A tyrosine on a helix of the target, N-(5'-phosphoribosyl)anthranilate isomerase from Bacillota, marks the site where a helical, 66-residue minibinder is modelled to dock. All structures and binding effects described here are computational predictions, and none comes from experiment.

Target: MAMIKICGLREMEEIGALNRLKPDFAGFVFARSSARYISPQKAEELRKKLCTGIRSVGVFRDSTPEEIEYVTEHCHVDLVQLHGHEGNDMIRRLQKKYRVIRGLAIERESDIRLAEQSPADYILLDHGAGGTGETFDWSLLQSCRRPFFLAGGLGPDNVAQAIQETGAAVVDASSLLETAGRKDPRKMEAFVREARTCRRKSRTYSRKEGTDGEESLVRENQ

Starting binder: MEVLRDPEDREKFFTILRGARLYQRYLRRRGEDVTFKEALDKYRERYGEPEEAKYFDAIAEVLFGE

A model of the two together, with the target as the first chain:
């Protein structure tokens, strides 16, 4: 079974449904340009109400490492996701304190090779042309020899196919779980149900010394 | 003070207060010589939400008599 991430949480009303469904990850977006932006103090209020089994993820885009450290200290998120143009030096700096997810736009096979070589604890593969709600060509992911989070245009109607075609370790959804700019409990429930009733495609991964986080993703999917 | 009477309002008051203290430390690490009053104002400008005005005002009143 693939693990589940629900991202773009902004309102306390969304947390009750989240706690009933118990996804593996809950995402808070700290990029100010995002329609799903949340302030650090509001994110901490929501995070305090999450069930202990749900790991919190702070999502950043091109913030300074100092600001990332401030926000994560204030709101106590468990993981840091870098979804901008952050370089490897930033990843390695943040890894001193945090597990790091590197979000990368995938348009061609060479993007997969860059993702595989990332020093991050996890990689997240996303749609290259943002904001359309469309999926990208999942056939590109066949060459990926590293466990990955899959994002970009995932919702209840396509998540089972995504898991079956890609073997993604984690499926990540945000906007397609919303009605009127807020998480919709029915869409969240449908997404979680479809993801959990689907068998994940078996994959062979390349070994990476010292990458304990990705091993946990592989074990749960067996 | 009214903000401190309600448990939820009190929790938000202290969440913001702690965030502002951390922000003062962040600003000082960046080389800004700021008092806590100045840091609270900068924190409000950077991260404050309109519906949080009563908490910022209450913090200022408690700590600075404003």
């Amino acid at each position: 079974m693939a693990m589940i991430k629900i991202c773009g949480l902004r309102e306390m009303e969304e947390i009750g449904a989240l706690n009933r469904l118990k996804p593996d990850f809950a995402g808070f977006v700290f990029a100010r340009s995002s329609a799903r932006y949340i302030s650090p103090q509001k994110a901490e209020e929501l995070r305090k109400k999450l069930c202990t089994g749900i790991r919190s993820v702070g999502v950043f885009r091109d913030s300074t490492p100092e600001e990332i450290e401030y926000v994560t200290e204030h709101c106590h998120v468990d993981l840091v996701q870098l979804h901008g143009h952050e370089g490897n030096d930033m990843i390695r700096r943040l890894q001193k304190k945090y597990r790091v997810i590197r979000g990368l736009a995938i348009e061609r096979e060479s993007d997969i090779r860059l993702a595989e070589q990332s020093p991050a604890d996890y990689i997240l593969l996303d749609h290259g042309a943002g904001g359309t709600g469309e999926t990208f060509d999942w056939s590109l992911l066949q060459s990926c020899r590293r466990p990955f989070f899959l994002a970009g245009g995932l919702g209840p109607d396509n998540v089972a196919q995504a898991i079956q075609e890609t073997g993604a370790a984690v499926v990540d959804a945000s906007s397609l779980l919303e009605t009127a700019g807020r998480k919709d409990p029915r869409k969240m429930e449908a997404f979680v149900r479809e993801a959990r009733t689907c068998r994940r495609k078996s994959r062979t991964y390349s070994r990476k010394e010292g990458t304990d986080g990705e091993e946990s993703l592989v074990r749960e999917n067996q | 003070m009214e903000v401190l009477r309600d448990p939820e309002d009190r929790e938000k008051f202290f969440t913001i207060l702690r965030g502002a203290r951390l922000y003062q430390r962040y600003l000082r690490r960046r080389g800004e010589d700021v008092t806590f009053k100045e840091a609270l104002d900068k924190y409000r400008e950077r991260y404050g939400e309109p519906e949080e005005a009563k908490y910022f005002d209450a913090i200022a009143e408690v700590l600075f008599g404003e």

That tyrosine is the target's Tyr70. In the starting complex, the binder's first helix runs past it and reaches target Gln41 and His74, while the second helix meets Pro40, Glu67 and the loop residue Arg32. Each variant carries one swap in the binder and is compared with the reference, the best design up to that point.

Y47F removes the hydroxyl from a tyrosine in the binder's second helix. This residue rests on target Pro40 and Tyr70 and hydrogen-bonds to Glu67 and, through its backbone, to Gln41. The variant ranks far worse and is dropped. Phe47 still packs, now also against Glu67 and Val71, but its backbone bonds to Arg32 and Tyr37 instead, and the first helix loses some contacts. The missing bond to Glu67 may matter in this pose, although the wider rearrangement leaves the cause uncertain.

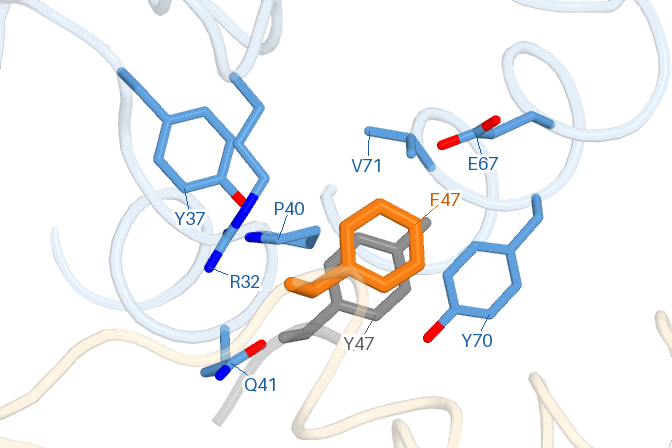
Y47F near target Pro40, Glu67 and Tyr70, with the old side chain in gray, the new one in orange and target residues in blue. These views use one predicted model apiece and draw its polar contacts as dashes; the text follows the consensus of the predictions, so the two can differ.

G19F places an aromatic ring on the first helix, where the binder's glycine offers only a backbone hydrogen bond to target Tyr70. The predicted effect is positive, and this variant becomes the reference. Phe19 keeps that bond and packs against target Pro40, Gln41, Glu44 and His74, probably filling space that glycine leaves empty. The pose also shifts: binder Arg18 gives up its bond to the His74 backbone and pairs with Glu44, and binder Tyr43 settles against Gln41 and Tyr70.

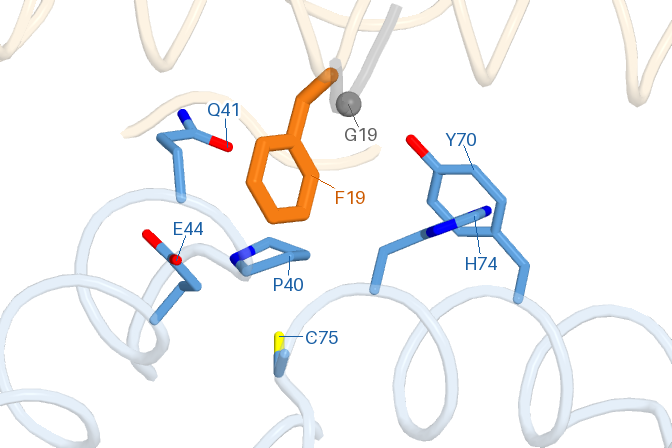
G19F among target Pro40, Gln41, Glu44, Tyr70 and His74.

Y47S shortens binder Tyr47, which in the shifted pose lies against target Pro40 and Val71 and makes backbone bonds to Arg32 and Tyr37. The swap is computed to be strongly unfavorable and is discarded. Serine only grazes Arg32, and the binder adopts a different pose. A small polar side chain presumably cannot cover the nonpolar surface that helps hold the second helix in place.

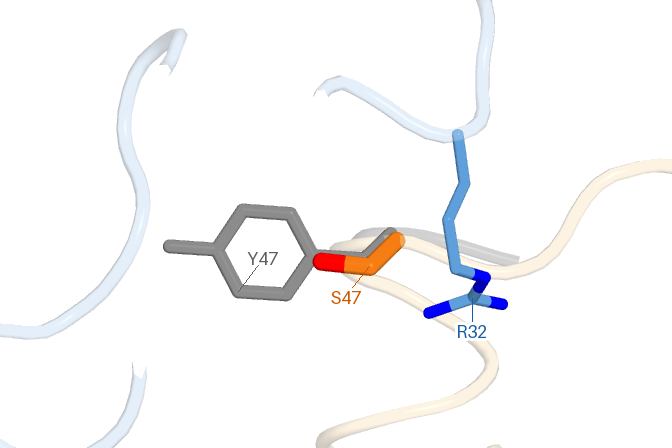
Y47S near target Arg32, with the old binder superimposed on the new pose.

E51I replaces a glutamate in the binder's third helix that forms a salt bridge with target Lys42 but also lies near the negative charge of target Glu11. The ranking hardly moves, so the reference stands. Isoleucine makes no lasting contact with the target. Losing an attraction and a repulsion together may leave little net change.

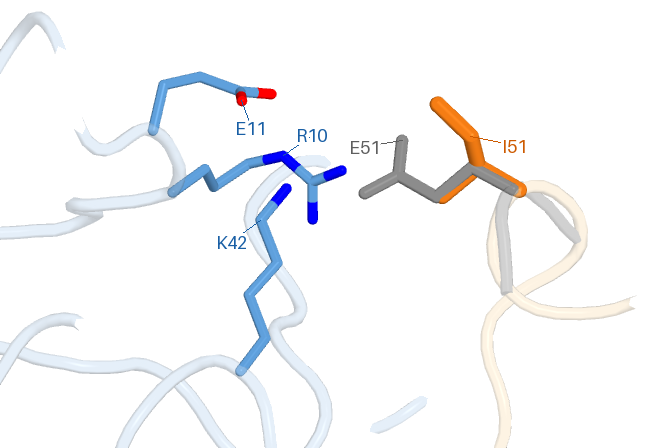
E51I beside target Arg10, Glu11 and Lys42.

F19L substitutes a branched aliphatic side chain for the binder ring that contacts target Pro40, Gln41, Glu44 and His74. It is predicted to destabilize the complex greatly, and Phe19 stays. Leucine retains most of those neighbors but no longer reaches Glu44. In addition, binder Tyr43 loses Gln41 and binder Tyr26 loses Tyr70. Hydrophobicity alone therefore seems insufficient here, and the reach and flat shape of the ring probably count.

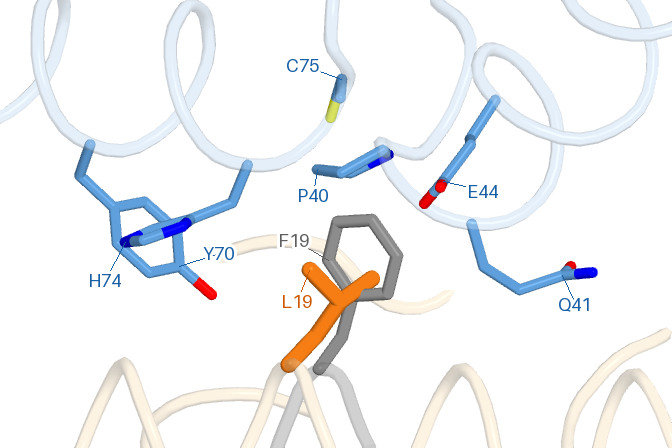
F19L among target Pro40, Gln41, Glu44 and His74.

G48Q adds a side chain in the loop after the binder's second helix, where the glycine backbone hydrogen-bonds to target Arg32. The swap is predicted to be harmless but brings no gain, and it is not kept. Gln48 only brushes Arg32, while neighboring Tyr47 picks up a hydrogen bond and packing with target Glu67. These changes may offset each other.

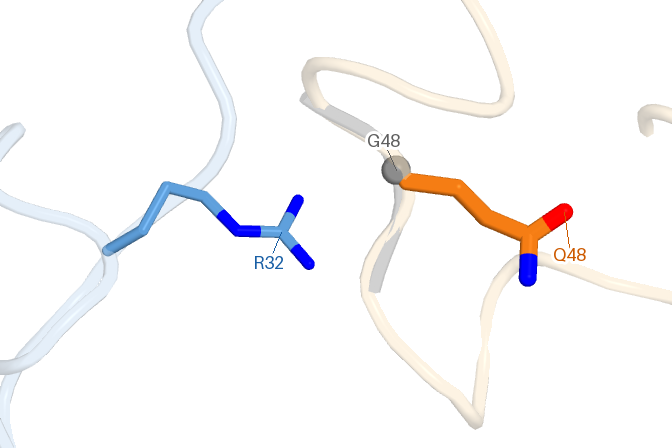
G48Q next to target Arg32.

E45A trims the binder's Glu45, a second-helix residue in only marginal contact with target Arg32. This variant ranks about level with the reference, which is retained. Alanine is just as peripheral, suggesting that the acid contributes little to the interface.

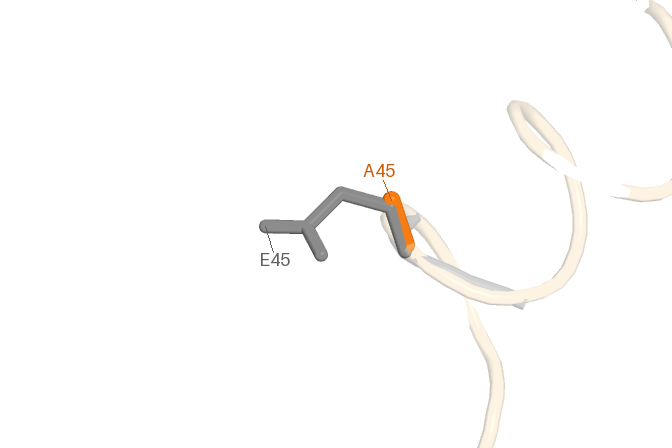
E45A on the binder, with no target residue close enough to be drawn.

R18Q removes a positive charge from the first helix, where binder Arg18 forms a salt bridge with target Glu44. The predicted effect is negative, and arginine is kept. Glutamine finds no steady partner on the target. Being shorter and neutral, it is probably a poor substitute opposite a carboxylate.

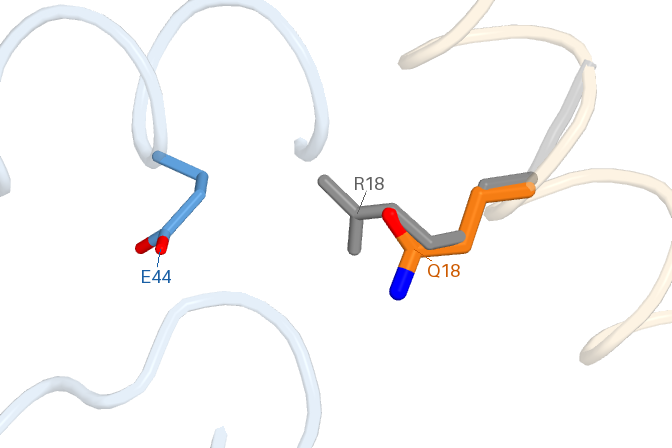
R18Q opposite target Glu44.

Y47M puts a flexible, nonpolar chain in place of the binder tyrosine that sits on target Pro40 and Val71 and bonds through its backbone to Arg32 and Tyr37. The computed effect is neutral, and the reference is unchanged. Methionine preserves the Pro40 packing and the Tyr37 bond and leans on Glu67, though the Val71 and Arg32 contacts lapse. Together with the serine result, this suggests that the pose needs bulk here more than a ring or a hydroxyl. The poor result for phenylalanine dates from before Phe19 shifted the pose, so it is not directly comparable.

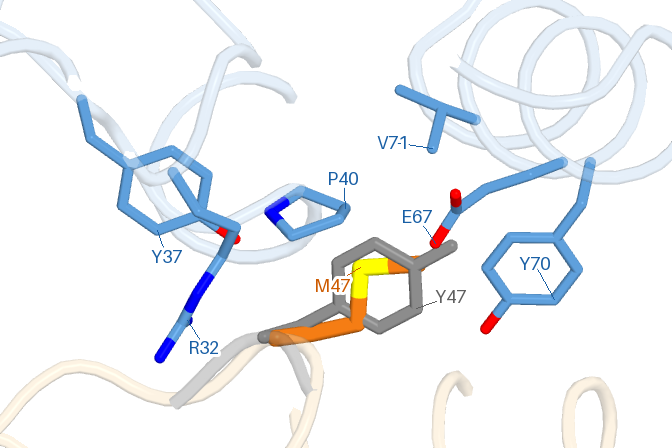
Y47M near target Tyr37, Pro40, Glu67 and Val71.

K12R exchanges one basic residue for another on the first helix, where binder Lys12 makes only glancing contact with target Glu45. No appreciable change is predicted, and lysine remains. Arginine forms a salt bridge and a backbone bond with that glutamate and packs against it and Lys42, while binder Thr15 also gains a bond to it. The richer contacts do not account for the flat result, though exposed polar pairs often gain little over bonding to water.

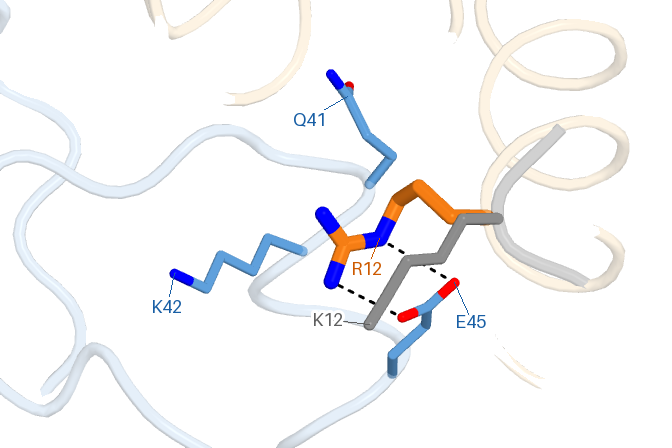
K12R beside target Gln41, Lys42 and Glu45.

E11A shortens the binder's Glu11, which pairs with target Lys48 in the starting design but has no consistent partner in the reference. The variant ranks neither better nor worse and is set aside. Alanine also stays clear of the target, so this first-helix position appears to lie outside the present interface.

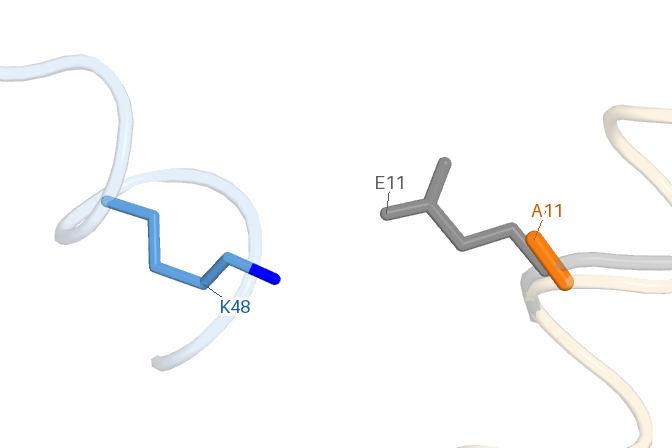
E11A near target Lys48.

E49Y alters a binder loop residue that is closely engaged in the reference. Glu49 forms a salt bridge with target Arg10, lies along Tyr37, Ile38 and Ser39, and hydrogen-bonds to both the backbone and side chain of Ser39. The swap is predicted to be very harmful and is rejected. Tyrosine keeps the packing, extends it to Lys42 and bonds to the Tyr37 and Ser39 backbone. However, it loses the salt bridge and the Ser39 side-chain bond, which extra packing apparently cannot replace.

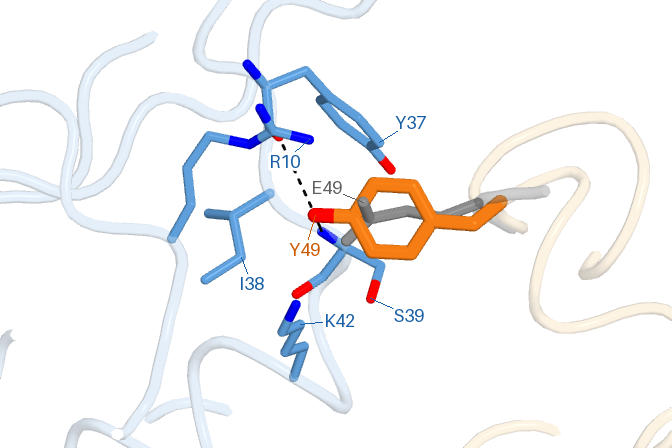
E49Y among target Arg10, Tyr37, Ile38, Ser39 and Lys42.

E49S tries a small polar residue in place of the same binder glutamate, with its links to target Arg10 and the Tyr37 to Ser39 loop. It ranks worse, leaving the reference as it is. Serine holds none of these contacts, probably because it lacks both length and charge. Its predicted penalty is smaller than that of tyrosine, hinting that a bulky ring carries an added cost here.

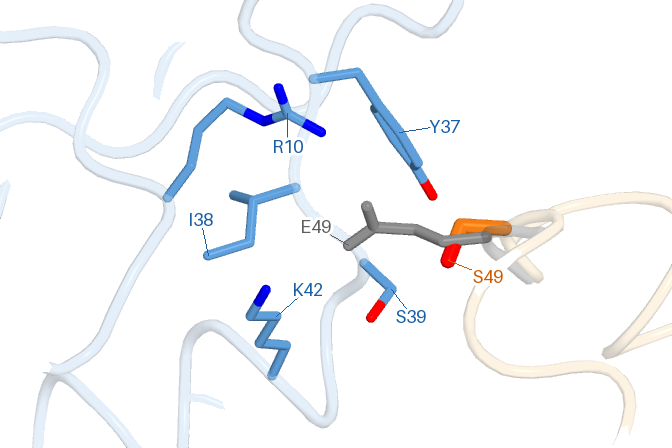
E49S near target Arg10, Tyr37, Ile38 and Ser39.

Y26H introduces a smaller, more polar ring farther along the first helix, where binder Tyr26 packs against target Glu66 and Tyr70. The swap is computed to be favorable and is carried forward with Phe19 as the new reference. Histidine touches the same residues, so the contacts do not explain the gain. An imidazole may simply suit the acidic surroundings of Glu66 and Glu67 better.

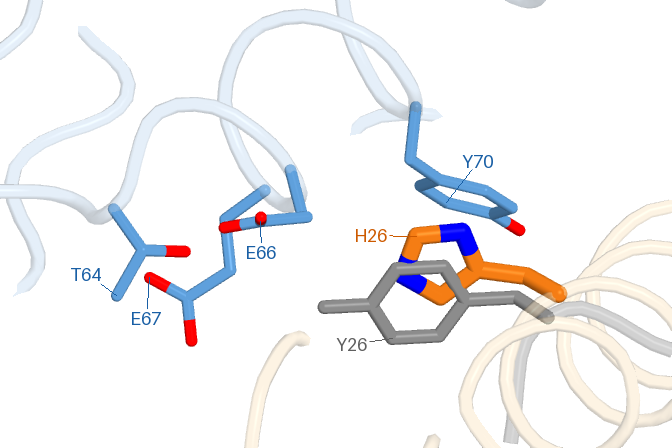
Y26H beside target Glu66, Glu67 and Tyr70.

E49Y is next applied to the His26 reference, in which binder Glu49 still engages target Arg10 and the Tyr37 to Ser39 loop. The predicted effect is again strongly negative, and glutamate stays. Tyrosine packs as before without the Arg10 salt bridge, and binder Glu51 also loses its pairing with Lys42. The repeat suggests a local penalty that does not depend on the ring at position 26.

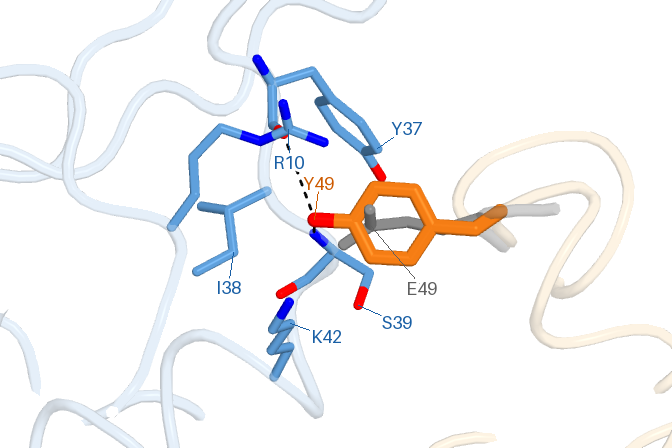
E49Y in the His26 binder, near target Arg10, Tyr37, Ser39 and Lys42.

Y23F takes the hydroxyl off binder Tyr23, a first-helix residue that rests against target Tyr70. The computed ranking is essentially unchanged, and the swap is not adopted. Phenylalanine makes the same contact, which implies that the hydroxyl adds little to this meeting of rings.

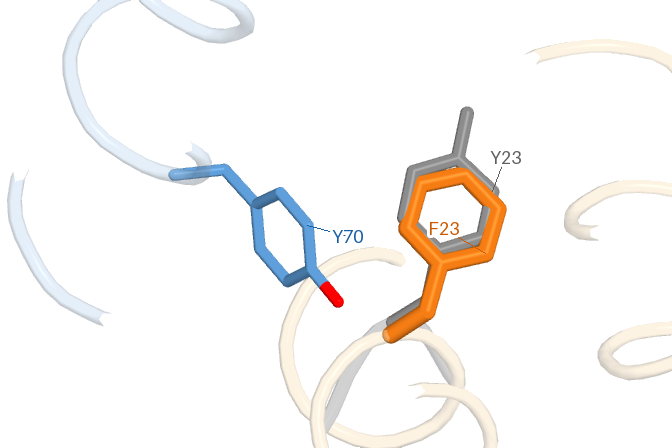
Y23F against target Tyr70.

E49D keeps the charge of binder Glu49 but shortens by one methylene the side chain that reaches target Arg10 and Ser39. It is predicted to destabilize the complex, so the reference holds. Aspartate makes no stable target contact, and the salt bridge from binder Glu51 to Lys42 disappears. Charge alone seems inadequate unless the carboxylate extends far enough.

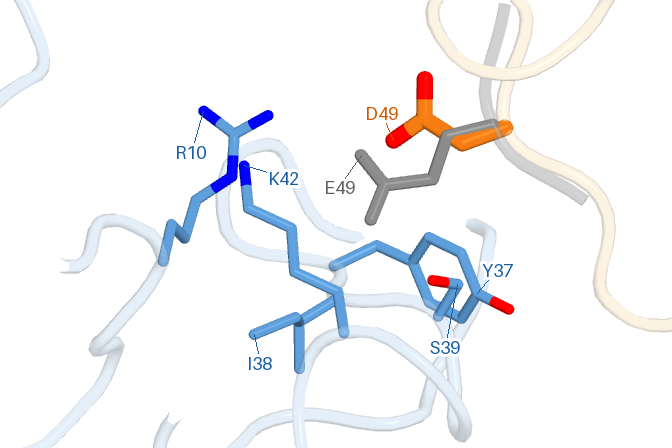
E49D near target Arg10, Ser39 and Lys42.

The best design combines G19F and Y26H. It ranks far better than the starting binder, and its interface is predicted with confidence.

Final binder: MEVLRDPEDREKFFTILRFARLYQRHLRRRGEDVTFKEALDKYRERYGEPEEAKYFDAIAEVLFGE

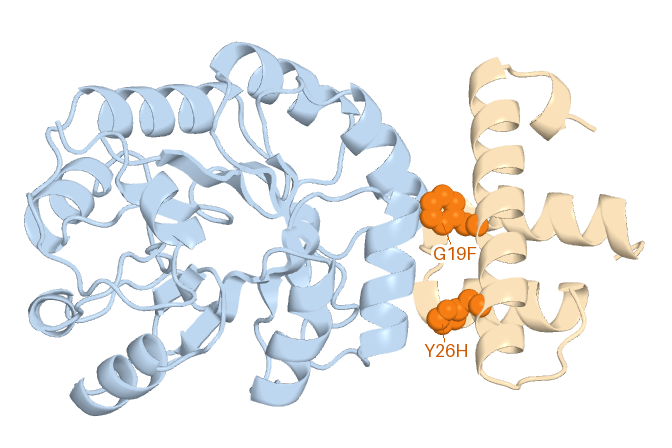
The whole final complex, with the target in pale blue, the binder in pale orange and the side chains that differ from the start as orange spheres.

For this target, the predictions favor a binder that covers the surface around Pro40, Gln41, Tyr70 and His74 with large side chains and anchors its edges with well-placed charges. Phenylalanine is preferred at binder position 19, over both glycine and leucine. Position 47 calls for bulk against Pro40, which tyrosine or methionine supplies in the final pose. Beside target Tyr70, position 23 accepts tyrosine or phenylalanine, and position 26 ranks better with histidine than with tyrosine. The favored charges are Arg18, opposite target Glu44, and Glu49, long enough to join Arg10 and Ser39. Binder positions 11, 12, 45, 48 and 51 tolerate the swaps tried without predicted benefit. The predictions argue against neutralizing Arg18, shortening Glu49 or replacing it with tyrosine, and putting serine at position 47, where phenylalanine also fares poorly in the starting pose.